User: The target is the helix-hairpin-helix DNA-binding motif class 1 domain-containing protein from Rubrobacter xylanophilus, possibly just one domain of it. How does this 83-residue minibinder sit on it?

Target: MLLGGALYAARLSESRPQVVYSFSLEEARESREPLVVDINTASAEELDELPEVGPATAEAIIEYRTANGPFRTVDELEEVPGIGPATLEKIRPFATV

Starting design: QHSDEEDFREFRRLLRRARRLLKEEAKNDGKDSEEVDREIKHLFQQLHEILQKMEERGEPDDPRFQFLRRRFRRLLRRFAALQ

Predicted complex (target, then binder):
Amino acid sequence: MLLGGALYAARLSESRPQVVYSFSLEEARESREPLVVDINTASAEELDELPEVGPATAEAIIEYRTANGPFRTVDELEEVPGIGPATLEKIRPFATV
Amino acid sequence: QHSDEEDFREFRRLLRRARRLLKEEAKNDGKDSEEVDREIKHLFQQLHEILQKMEERGEPDDPRFQFLRRRFRRLLRRFAALQ
């Protein structure tokens, strides 16, 4: 007990960001919260979280859905300027309708 | 009231910074990643500390808190996928 505690404490003082990352990641994996972005309701900031989507593409997504109505599928993102097939494949695991 | 708003603002600022670094790392395929990874993990520590403050104030049911925590959790999982 005491020996293990001292070694754990020494690791924490040397690698606090790593320990926080490990704990936070485990919590993220165990959470029941949605981990994908709903492309029909997401704000520009949330859309900017998607792979290869920056501020300009996020605004283009919002402009598209404002002009054309809600996306029916994630695949429809390919109609948005700035999103090609390769980008869509990277986005797909993190997006939903 | 003002301290709550400052915490939300600071969290959003740090989250944007971490997200930008992660996107740059993803495009660079991990090149020069050790220094960037250290900075991102430092930002994660700061984000975690702010979330702890918000929780201690009894705000875990606040939709703004839950929204920011969800965004932080998505960022963590994305970072892990690049490792």

Model: Three binder helices meet the target. Helix 1 offers positive charges to target Glu45 and Asp48, and helix 2 lies against target Pro17, Val20 and Tyr21. Helix 3 covers the target helix from Tyr21 to Ser31 and extends arginines to target Glu46 and Glu49. Every structure and outcome here is computed, with no experimental confirmation.

User: Call the best design so far the parent sequence. Binder Phe44 rests on target Tyr21, and binder Arg77 on target Ala28 and Leu35. Is predicted binding stronger or weaker with Phe44Trp/Arg77Tyr?

Model: Much weaker, with no reliable placement on the target. The bulky rings may not fit, though neither change can be blamed alone.

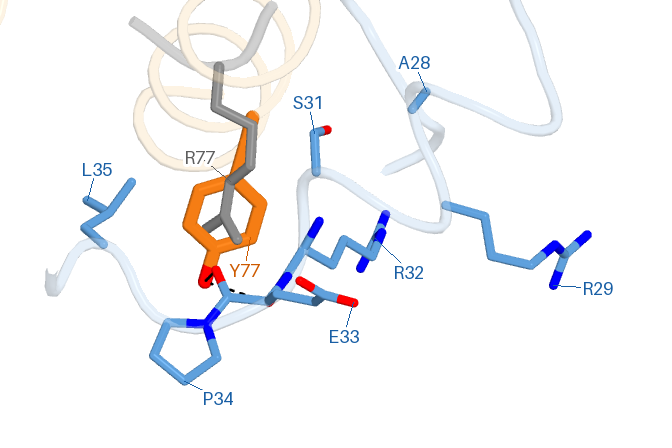
Arg77Tyr near target Ala28 and Leu35, with the old side chain gray, the new one orange and target residues blue. These views use one predicted model apiece and draw its polar contacts as dashes; the description keeps to bonds found in a majority of the models.

User: Binder Arg71 forms salt bridges with target Glu45 and Glu49, while binder Arg78 touches the target's Glu49 backbone, Pro51 and Phe94. What's the verdict on Arg71Glu/Arg78Tyr?

Model: Unfavorable: predicted binding is far weaker, and the bound arrangement is uncertain. Removing two positive charges and adding a negative one probably suits this acidic patch poorly.

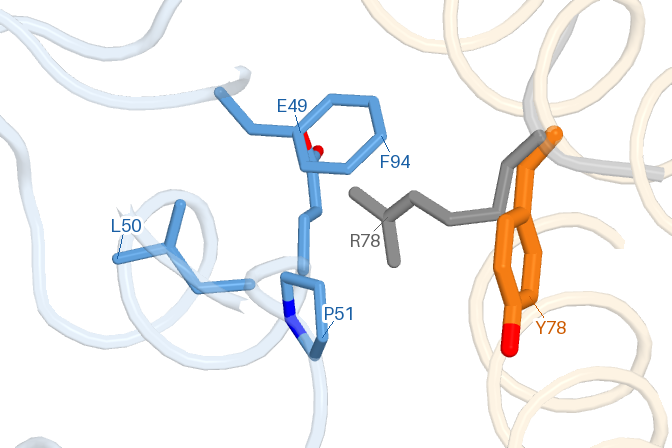
Arg78Tyr laid onto the parent's pose, near target Glu49, Pro51 and Phe94.

User: Binder Phe79 leans on target Tyr21. Can I order Phe79Leu without worrying about losing binding?

Model: No, binding is predicted to drop sharply, and no convincing complex emerges. Leucine is still hydrophobic, so the ring's size or flat face probably matters.

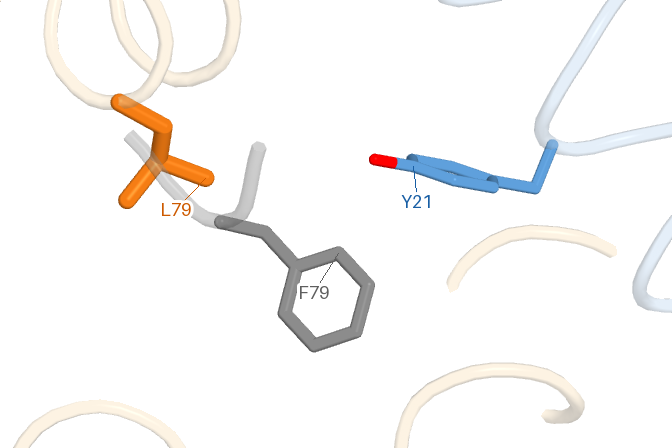
Phe79Leu laid onto the parent's pose, beside target Tyr21.

User: Binder Glu49 has no steady partner, and binder Leu76 touches target Tyr21 and Ser24. Does Glu49Asp/Leu76Val improve or worsen binding?

Model: It improves predicted binding, so both changes enter the parent sequence. Asp49 forms a salt bridge with target Arg16, while Val76 keeps leucine's partners and adds target Leu25. The new charge pair, the compact valine or both could be responsible.

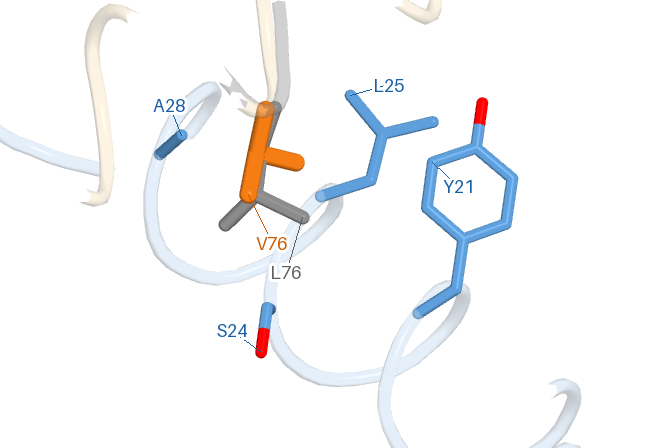
Leu76Val among target Tyr21, Ser24 and Leu25.

User: Gln83, at the binder's end, only grazes target Tyr21. Pick the word for Gln83Met: stronger or weaker?

Model: Weaker, in the prediction. Methionine settles against target Tyr21, but binder Arg74 loses its packing against target Val36 and Val37. Rearrangements along helix 3 may outweigh the added contact.

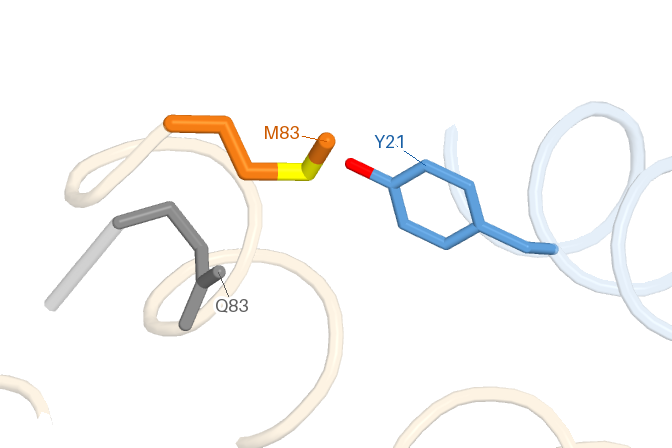
Gln83Met beside target Tyr21.

User: Binder Lys23 pairs with target Asp48 and hydrogen-bonds to the target backbone at Asp48 and Val53. Binder Phe79 meets target Tyr21. What's the verdict on Lys23Arg/Phe79Ala?

Model: Unfavorable: modelled binding is much weaker, with no dependable docking. Losing the ring is a plausible cause, given Phe79Leu, but the arginine may contribute.

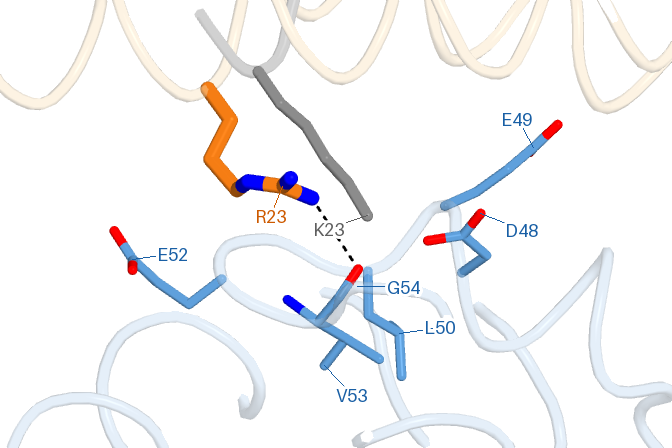
Lys23Arg near target Asp48, Leu50 and Val53.

User: Binder Phe72 touches target Ser24, and binder Val76 touches target Tyr21, Ser24 and Leu25. Is Phe72Thr/Val76Ile safe to order?

Model: No, expect a large loss of binding. The binder's position is unresolved. Threonine may cover too little of the target helix, or isoleucine may crowd it.

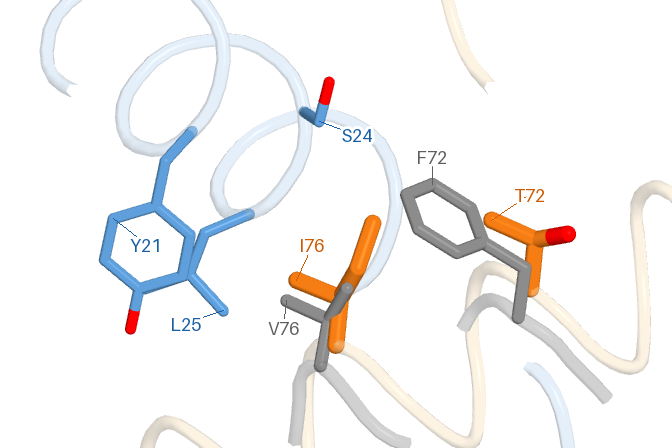
Phe72Thr and Val76Ile by target Tyr21, Ser24 and Leu25.

User: Binder Gln45 lies against target Arg16 and Pro17, and binder Phe67 against target Glu46. Does Gln45Ala/Phe67Arg help or hurt?

Model: It helps predicted binding, and this variant becomes the parent sequence. Ala45 tucks against target Val20, while Arg67 only brushes target Glu46. A small nonpolar group plausibly suits the valine, and a positive charge the acidic surroundings, but their contributions can't be separated.

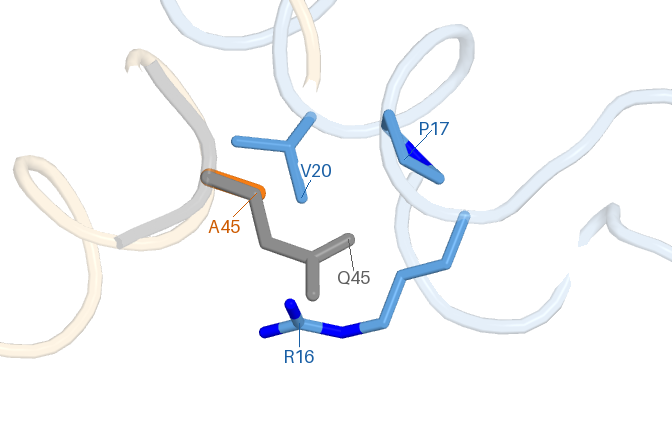
Gln45Ala near target Arg16, Pro17 and Val20.

User: Binder Lys41 lies along target Pro17, Gln18 and Tyr21, hydrogen-bonding to the glutamine. Binder Arg74 touches target Leu35 and pairs with target Glu46 and Glu49. Stronger or weaker with Lys41Leu/Arg74Gln?

Model: Far weaker, as modelled, and no trustworthy arrangement appears. Leucine's side chain cannot hydrogen-bond and glutamine cannot form salt bridges, so either change could be costly.

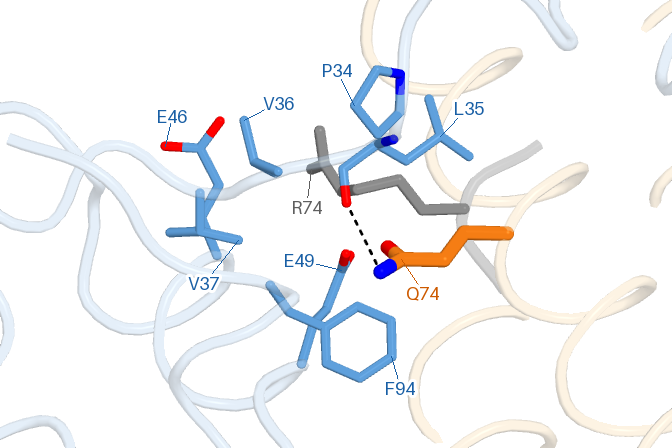
Arg74Gln near target Leu35, Glu46 and Glu49.

User: Binder Arg77 contacts target Ala28 and Leu35 and hydrogen-bonds to the target's Glu33 backbone. What's the verdict on Arg77Lys?

Model: Indifferent: no real change in predicted binding, so the parent sequence keeps arginine. Lysine retains both packing partners without the hydrogen bond, suggesting that the long hydrocarbon stem matters more than the tip.

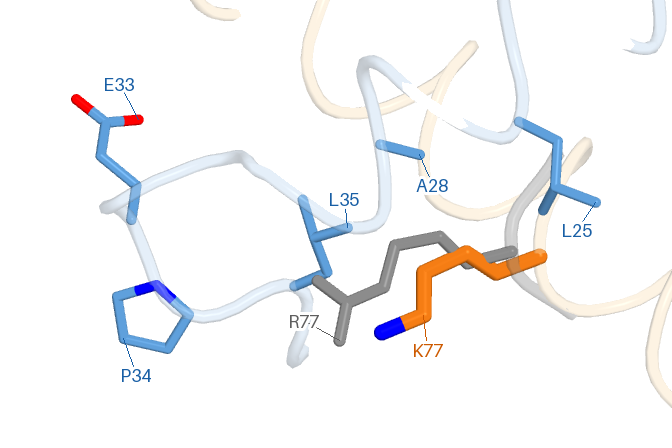
Arg77Lys by target Ala28, Glu33 and Leu35.

User: Binder His48 sits on target Val20 and Phe23. Binder Arg78 bonds to the target backbone at Leu35 and Glu49, pairs with that glutamate and touches target Phe94. Can I order His48Ser/Arg78Val without losing binding?

Model: No, computed binding falls steeply, leaving the placement in doubt. Both replacements are probably too short to reach the old partners, though their separate costs are unknown.

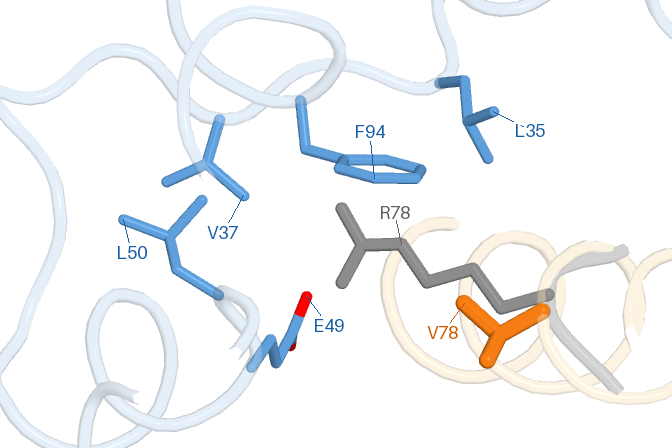
Arg78Val laid onto the parent's pose, near target Leu35, Glu49 and Phe94.

User: Binder Lys23 now bonds to the target backbone at Asp48, Leu50 and Val53, besides its salt bridge. Does Lys23Arg alone improve or worsen binding?

Model: It worsens predicted binding. Arginine keeps only the backbone bond to target Asp48. Lysine's compact ammonium group seems to fit a cluster of carbonyl oxygens that arginine's broad, flat tip cannot.

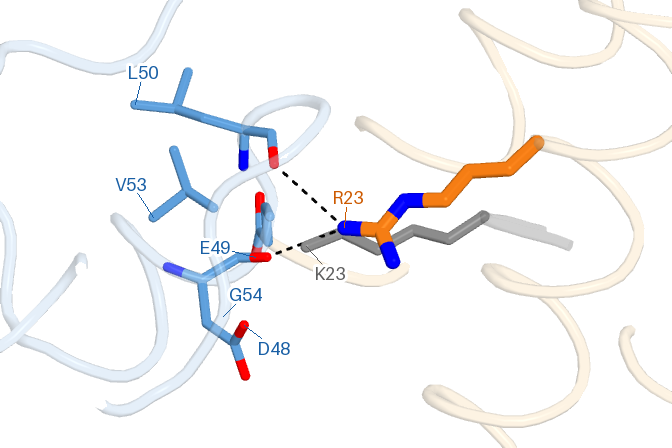
Lys23Arg beside target Asp48, Leu50 and Val53.

User: Binder His42 touches target Pro17. Binder Arg73 lies over target Ala28 and Ser31 and pairs with target Glu33. Which word fits His42Asn/Arg73Glu: stronger or weaker?

Model: Weaker, by a wide predicted margin. Asn42 hardly reaches the proline. Glu73 still touches target Ala28 and hydrogen-bonds to target Ser31, but the salt bridge is gone. Reversing a charge near target Glu27 and Glu33 may hurt, as may the reduced packing.

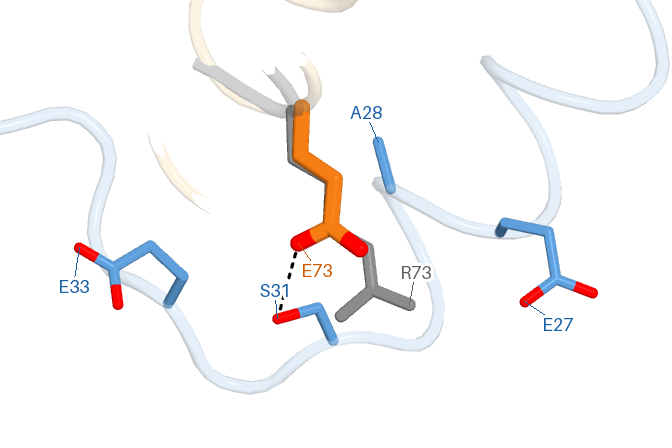
Arg73Glu among target Glu27, Ala28, Ser31 and Glu33.

User: Binder Arg19, in helix 1, lies against target Asp48 and Glu49, forming a salt bridge with the aspartate. What's the verdict on Arg19Asn?

Model: Favorable: predicted binding is stronger, and the change joins the parent sequence. Asn19 touches only target Glu49, but binder Arg16 gains packing against target Glu45, and binder Arg67 engages target Glu46 and the target's Thr41 backbone. The shorter side chain may let these arginines settle closer.

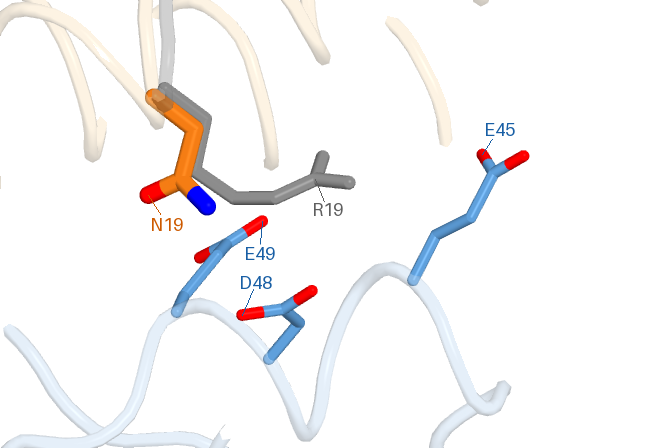
Arg19Asn near target Glu45, Asp48 and Glu49.

User: Binder Phe79 still rests on target Tyr21. Can I safely order Phe79Leu in this parent sequence?

Model: No, predicted binding again drops sharply. Leucine finds no steady partner, the binder shifts, and binder Lys41 and Phe44 both lose target Tyr21. The ring apparently helps hold the whole cluster around that tyrosine.

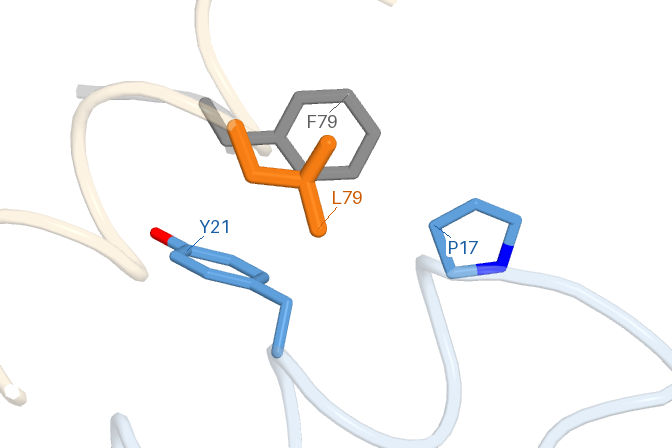
Phe79Leu near target Pro17 and Tyr21.

User: Binder Phe65 has no lasting target contact, and binder Arg70 lies against target Glu33. Does Phe65Tyr/Arg70Gln improve or worsen binding?

Model: It worsens modelled binding. Tyr65 still lacks a partner, Gln70 hydrogen-bonds to target Glu33, and binder Arg67 loses its backbone bond. Less positive charge may be the cause, though an indirect effect of the tyrosine is possible.

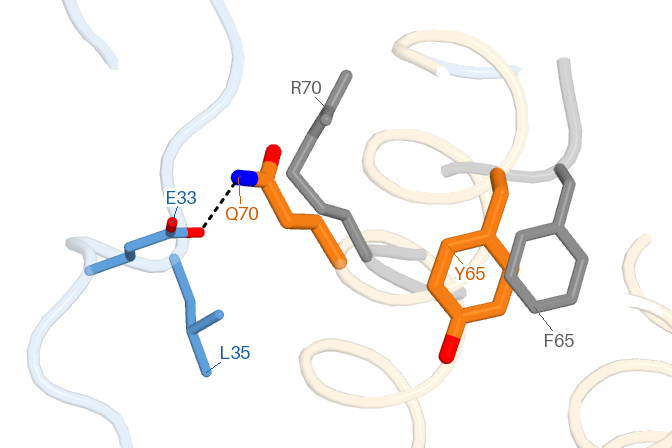
Phe65Tyr and Arg70Gln, with target Glu33 and Leu35.

User: Binder Lys23 holds the target backbone at Asp48, Leu50 and Val53, and binder Phe44 meets target Tyr21. Stronger or weaker with Lys23Pro/Phe44Tyr?

Model: Much weaker in the prediction, with no settled binding geometry. Proline cannot make lysine's bonds and tends to disrupt helices, making it the likelier cause, but the tyrosine isn't tested alone.

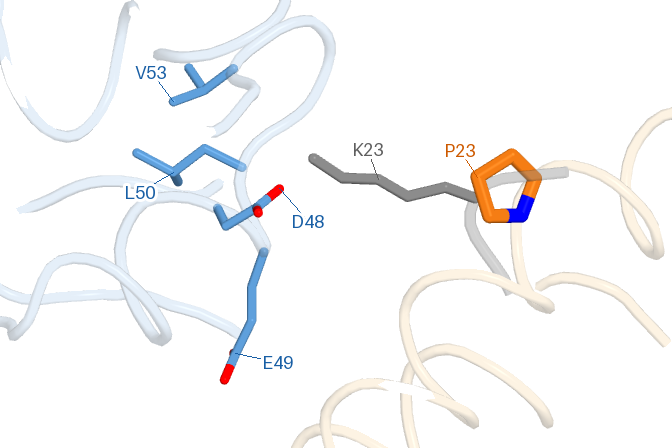
Lys23Pro laid onto the parent's pose, near target Asp48, Leu50 and Val53.

User: Binder Arg16 pairs with target Glu45. Binder Arg74 touches target Val37 and pairs with target Glu46 and Glu49. What's the verdict on Arg16Phe/Arg74Tyr?

Model: Indifferent: predicted binding is about equal, so the parent sequence stays. Phe16 just skims target Asp48. Tyr74 nestles among target Leu35, Val36, Val37, Glu49 and Phe94, hydrogen-bonding to the glutamate's backbone. This broader packing may offset the lost salt bridges.

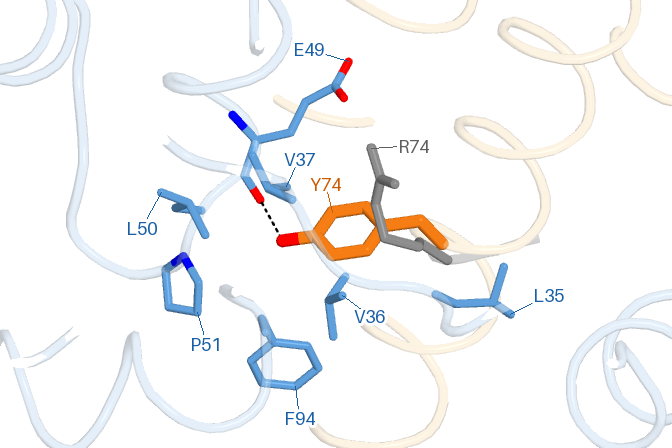
Arg74Tyr among target Leu35, Val37, Glu49 and Phe94.

User: Between them, binder Arg71 and Arg74 form salt bridges with target Glu45, Glu46 and Glu49. Can I order Arg71Glu/Arg74Leu without worry?

Model: No, expect far weaker binding. Leu74 reaches target Leu35 and Phe94, but Glu71 sits close to target Glu46 and Glu49. Repulsion and the missing salt bridges probably outweigh the new packing.

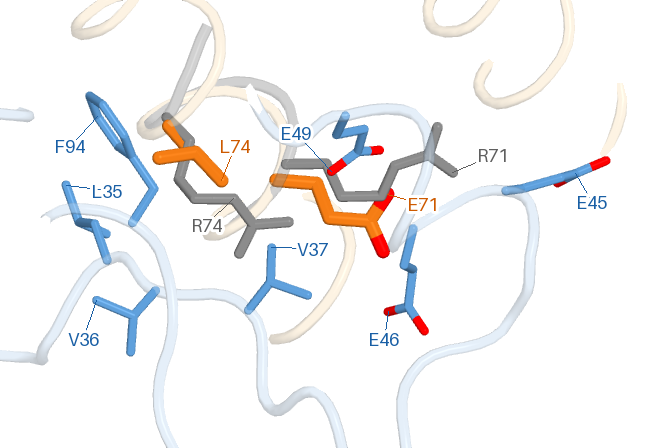
Arg71Glu and Arg74Leu near target Leu35, Glu46, Glu49 and Phe94.

User: Which design comes out best overall?

Model: The one carrying Arg19Asn/Gln45Ala/Glu49Asp/Phe67Arg/Leu76Val. It is predicted to bind far better than the starting design, with a confidently modelled interface.

Final design: QHSDEEDFREFRRLLRRANRLLKEEAKNDGKDSEEVDREIKHLFAQLHDILQKMEERGEPDDPRFQRLRRRFRRLVRRFAALQ

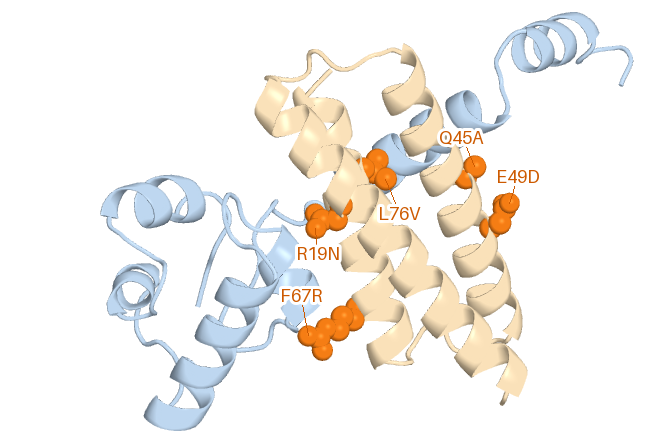
The final complex, with the target pale blue, the binder pale orange and side chains that differ from the start as orange spheres.

User: What does this target want from a binder?

Model: The predictions favor nonpolar packing along the target helix bearing Tyr21, and positive charge facing the acidic patch from target Glu45 to Glu49. Single changes give the clearest evidence. Binder position 79 favors phenylalanine's ring against target Tyr21, and position 23 favors lysine for gripping the target backbone. Position 77 accepts lysine or arginine, while position 19 prefers asparagine to arginine, so not every salt bridge is worth keeping.

Paired changes are less conclusive. On the binder, they support compact Ala45 and Val76, rings at 44, 48 and 72, Lys41 beside target Gln18, Asp49 opposite target Arg16, and arginines at 67, 70, 71, 73 and 78. Position 74 seems to work through either arginine's charge or tyrosine's broad packing.

The predictions argue against glutamate at binder positions 71 and 73, arginine or proline at 23, and shrinking Phe79, even to a residue as similar as leucine.